# Edits to a minibinder against a Lactococcus garvieae HEPN domain-containing protein

The target was a HEPN domain-containing protein from Lactococcus garvieae.

Target sequence: LNIEYSNVEKEFNDILYKYFESQKLQDLIERYLTVGQNQMRVSTALLVLTSAIESYIRYGNGKNPNLQKKLNLIICGAYNKENNVSKIIKDNRDWYIHAEESKERKKLSETDLLPYVIDLQNYLREYILKELGVKDIPEVNKLVRLL

Starting binder sequence: MASASDSTKRISKILEKAFGVREGDDDDDDDDEVEDEVVDELEKFSSREIRVFLTLAQLLFGLSPEDRLFRRVARIIRR

All structures and outcomes were computed, with each verdict resting on a modelled interface rather than an experiment.

## Round 1: I11R + L59F + L60V

With I11R + L59F + L60V, computed binding fell sharply below that of the starting design, which remained the current lead. In binder helix 1, R11 kept target F20 but lost target L16. In helix 3, F59 added target L33 and L132 but gave up a hydrogen bond to target R125, while the shorter V60 no longer reached target F12. Reduced nonpolar packing at 11 and 60 may have contributed, but no edit could be blamed individually.

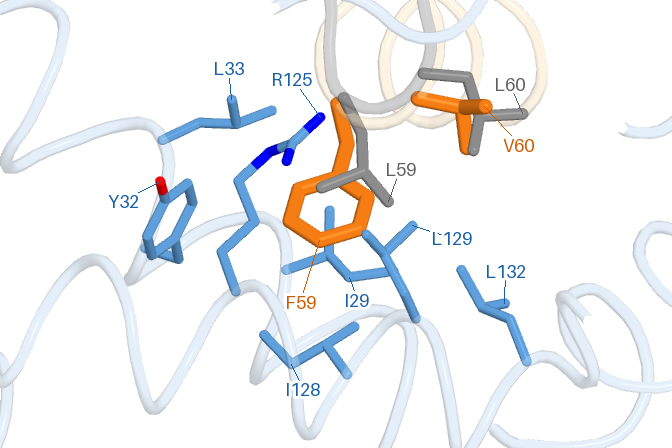
L59F and L60V near target I29, Y32, L33 and R125, with old side chains gray, new ones orange and target residues blue. Here and below, any dashes link polar atoms that lie close in one sampled model; the text counts only contacts that most of the models share.

## Round 2: E16V

E16V left predicted binding essentially unchanged and was not kept. In binder helix 1, E16 had rested against target Y5, close to the like-charged target E9. Valine removed that charge and contacted target V8, E9 and F12 instead, apparently an even trade.

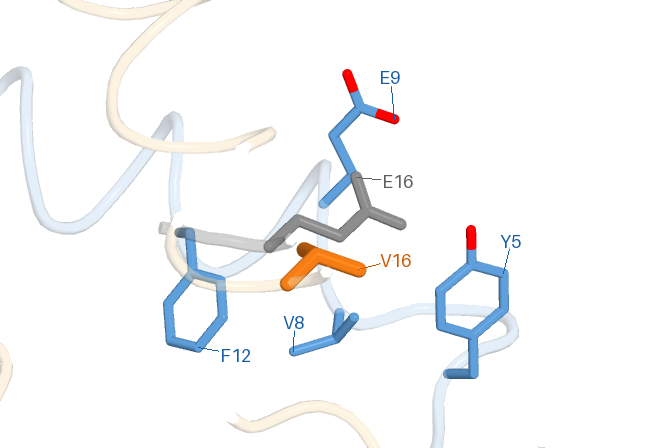
E16V with target Y5, V8, E9 and F12.

## Round 3: F61S

F61S was predicted to bind worse and was discarded. The ring of F61, in binder helix 3, had lain against target Y5, V8 and F12, whereas serine made no lasting contact. The backbone hydrogen bond between binder L60 and target I3 also disappeared. A small polar side chain probably left this hydrophobic patch uncovered.

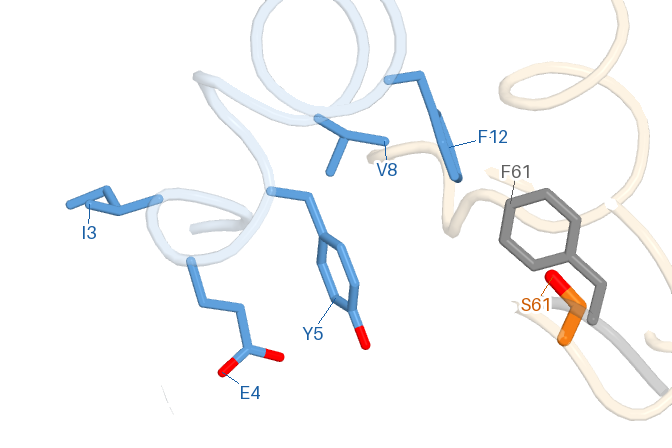
F61S with target I3, E4, Y5, V8 and F12.

## Round 4: R48M + L60F + G62A

The modelled interface deteriorated with R48M + L60F + G62A, so the current lead stood. In binder helix 3, M48 settled against target F20, which arginine had only grazed. F60 reached target I3, F12, I15, L129, L132 and V134 but lost the backbone hydrogen bond to I3. Loop residue 62 stayed peripheral. The wider packing may not have compensated for a disturbed backbone, although the edits were not separated.

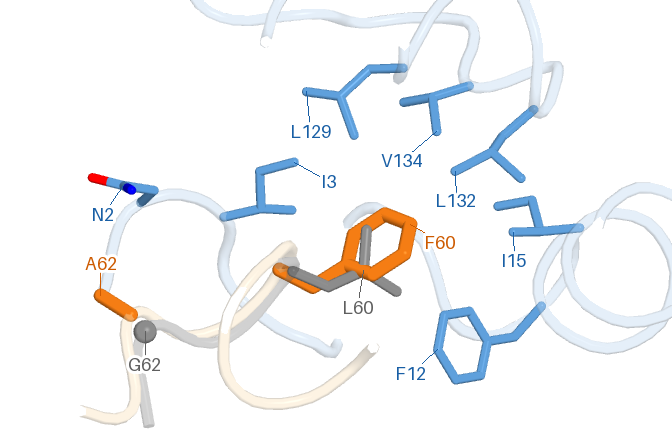
L60F and G62A with target N2, I3, F12, I15, L129, L132 and V134.

## Round 5: L63W

L63W had a strongly negative predicted effect and was rejected. Neither leucine nor tryptophan at this binder loop position held a contact with the target, so the contacts did not explain the loss.

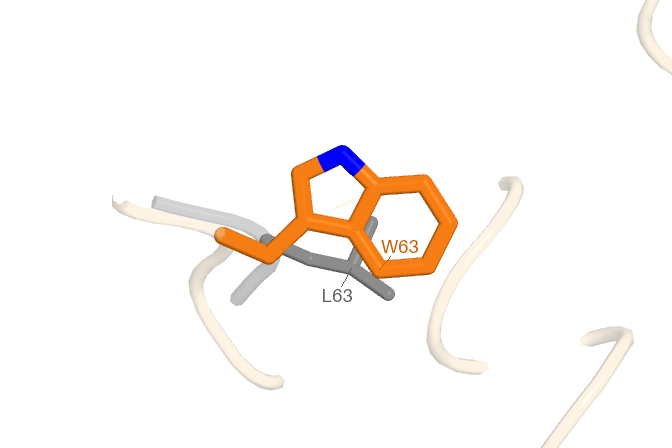
L63W, with no target residue near enough to be drawn.

## Round 6: L59I

L59I was level with the current lead by the score and was not adopted. Like leucine, isoleucine in binder helix 3 contacted target I29, Y32 and I128 and preserved the backbone hydrogen bond with target R125. It lost target L129, while binder L60 gained target I15. The pocket seemed to accept either aliphatic isomer.

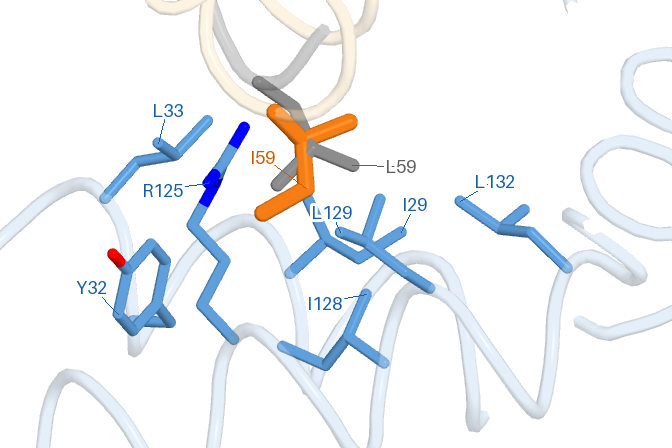
L59I among target I29, Y32, R125, I128 and L129.

## Round 7: L59K

L59K was predicted to bind far worse and was dropped. Binder L59 had nestled among target I29, Y32, I128 and L129; with lysine, the complex could not be modelled reliably. Burying a charge among these largely nonpolar residues was probably too costly.

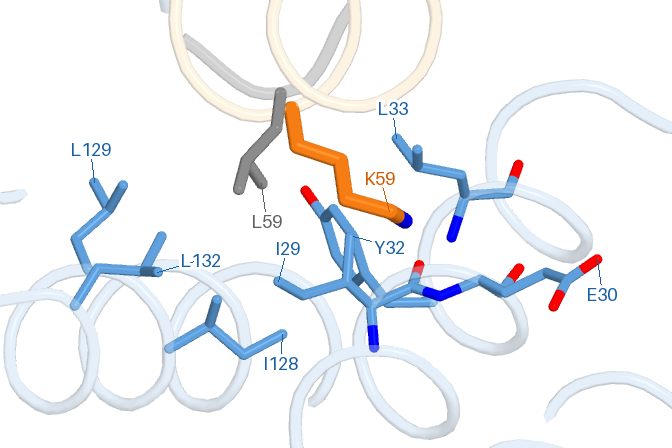
L59K, laid onto the earlier design's pose, with target I29, Y32, L33, I128 and L129.

## Round 8: Q58R

Computed binding held steady with Q58R, which was not retained. In binder helix 3, both side chains leaned on target L33 and hydrogen-bonded to target Q37. Either long polar residue could apparently fill this role.

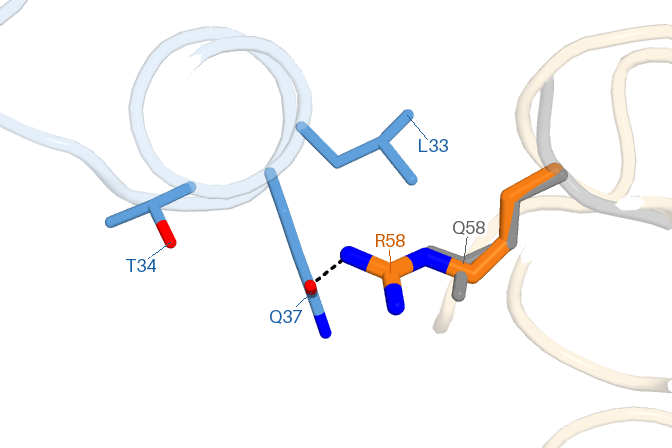
Q58R with target L33, T34 and Q37.

## Round 9: L56F

L56F improved the modelled interface and became the current lead. Leucine in binder helix 3 had contacted target L16 and Y19. Phenylalanine kept both and extended to target I15 and L132, suggesting that the larger ring filled spare hydrophobic space.

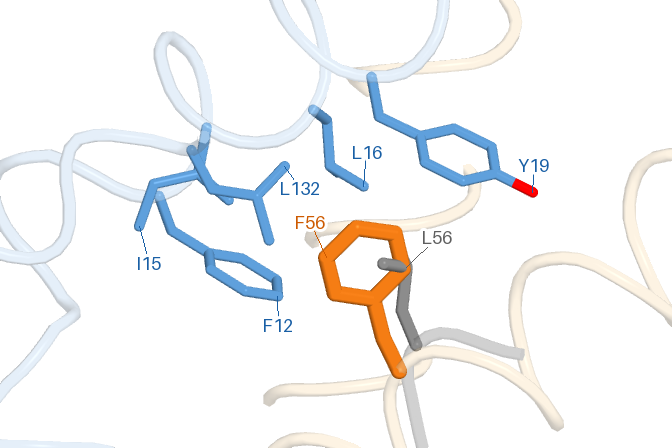
L56F with target F12, I15, L16, Y19 and L132.

## Round 10: V52T + L60Q + F61M

V52T + L60Q + F61M was far inferior by the score, leaving the current lead in place. In binder helix 3, V52 had covered target Y19 and F20, L60 had met target F12, and F61 had spanned target I3, Y5, V8 and F12. The variant had no dependable placement on the target. Adding two polar groups and removing a ring plausibly undermined the hydrophobic face, though each edit's share was unknown.

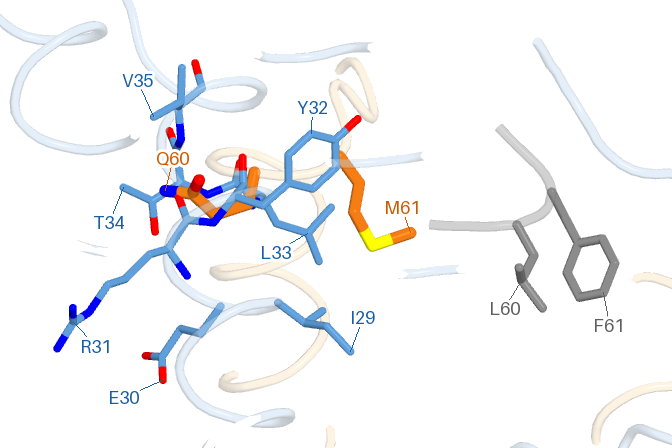
F61M and L60Q, laid onto the earlier design's pose, with target residues I29 to V35.

## Round 11: A4E

The predicted effect of A4E was neutral, and it was set aside. Alanine near the start of binder helix 1 had no persistent target contact, and glutamate merely brushed target F20, probably too little to matter.

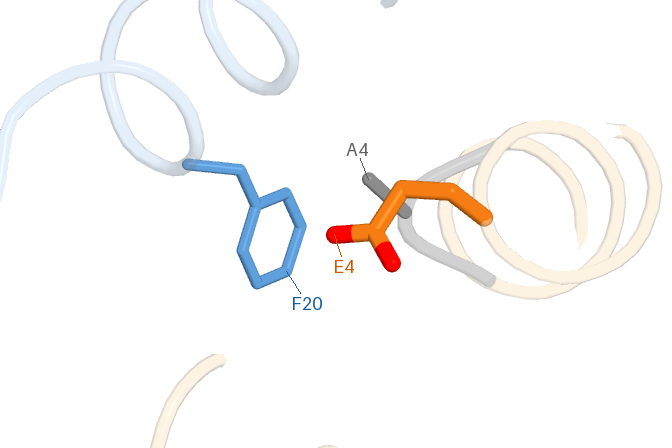
A4E with target F20.

## Round 12: L59E

L59E sent computed binding steeply down and was rejected. Leucine's packing against target I29, Y32, I128 and L129 gave way to an uncertain binding arrangement, as it had with lysine. Despite the nearby target R125, this pocket appeared to disfavor charge of either sign.

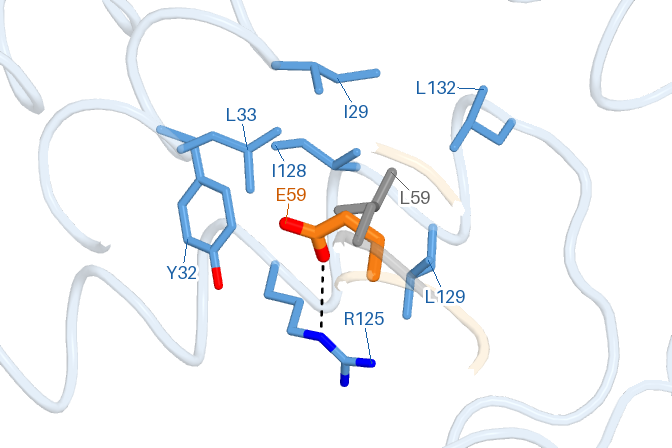
L59E with target I29, Y32, R125, I128 and L129.

## Round 13: S5P

S5P was predicted to bind about as well as the current lead and was not kept. Neither residue engaged the target consistently, although binder T8 lost contact with target N13. Proline was perhaps tolerated because it sat near the beginning of helix 1, where a missing backbone NH costs little.

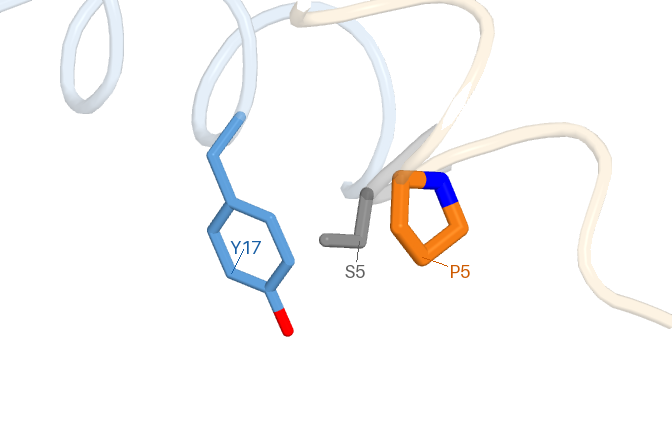
S5P with target Y17.

## Round 14: T8V + G20M + D27S

Computed binding went up with T8V + G20M + D27S, and all three edits joined L56F in the current lead. In binder helix 1, replacing threonine's hydroxyl with a methyl preserved contacts with target N13 and L16 and added target Y17 and F20. In the binder loop, M20 rested on target Y5, which glycine had scarcely reached, while position 27 remained out of contact. Binder F56 also gained target F12. Broader nonpolar packing was a plausible cause, but no edit was tested alone.

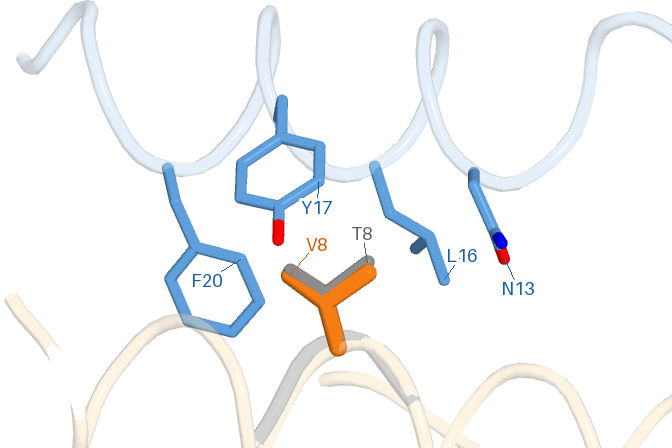
T8V with target N13, L16, Y17 and F20.

## Round 15: E43S

E43S made no appreciable difference to the score and was not carried forward. This position in binder helix 2 formed no stable target contact with either residue, consistent with the neutral result.

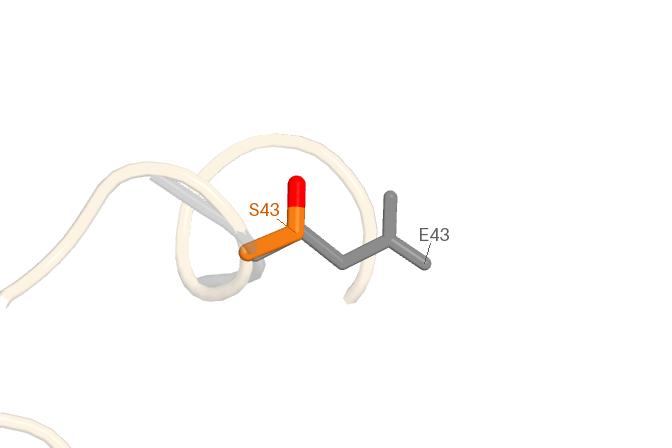
E43S, with no target residue close enough to be shown.

## Round 16: E16V + R48E + R75K

E16V + R48E + R75K left computed binding about the same and did not replace the current lead. Binder V16 again shed the charge near target E9, exchanging target Y5 for E9 and F12. In binder helix 3, E48 lost arginine's contact with target F20; position 75 in helix 4 stayed uninvolved. Elsewhere, gains such as binder M20 meeting target V8 may have balanced losses, including the backbone hydrogen bond between binder L60 and target I3.

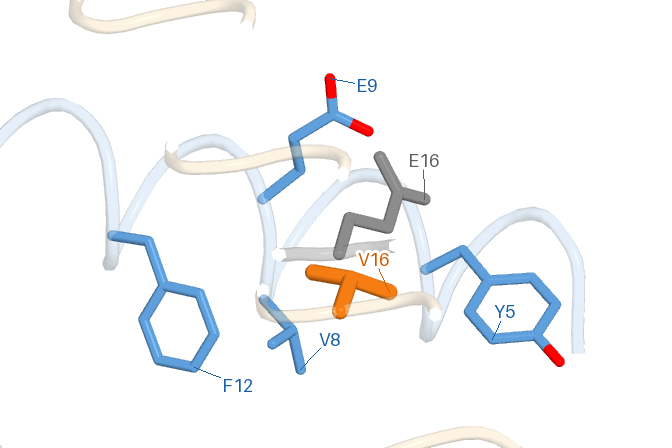
E16V beside target Y5, V8, E9 and F12.

## The final design and what the predictions favored

The best design overall came from round 14 and carried T8V + G20M + D27S + L56F. It was predicted to bind better than the starting design, with a confidently modelled interface.

Final binder sequence: MASASDSVKRISKILEKAFMVREGDDSDDDDDEVEDEVVDELEKFSSREIRVFLTFAQLLFGLSPEDRLFRRVARIIRR

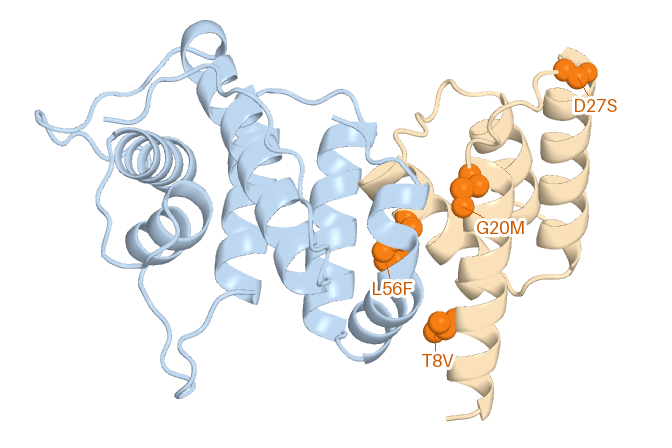
The whole final complex, with the target pale blue, the binder pale orange and side chains that differ from the start as orange spheres.

The predictions favored a mostly hydrophobic face on binder helices 1 and 3. In helix 3, they preferred phenylalanine at 56, against target F12, I15, L16, Y19 and L132, and leucine or isoleucine at 59, against target I29, Y32 and I128. Phenylalanine at 61 suited the patch around target Y5, V8 and F12. Leucine at 60 was the safest choice, although its replacements came only in combination. Position 58 accepted glutamine or arginine as a partner for target Q37.

Nonpolar binder V8, I11 and V52 covered target F20 and its neighbors, L15 met target F12, and loop residue M20 reached target Y5, though their individual contributions were not established. The edits tried at binder positions 4, 5, 16 and 43 offered no computed gain. The predictions argued against charge at 59, serine at 61 and tryptophan at 63, and against assuming that more contacts alone make a better interface.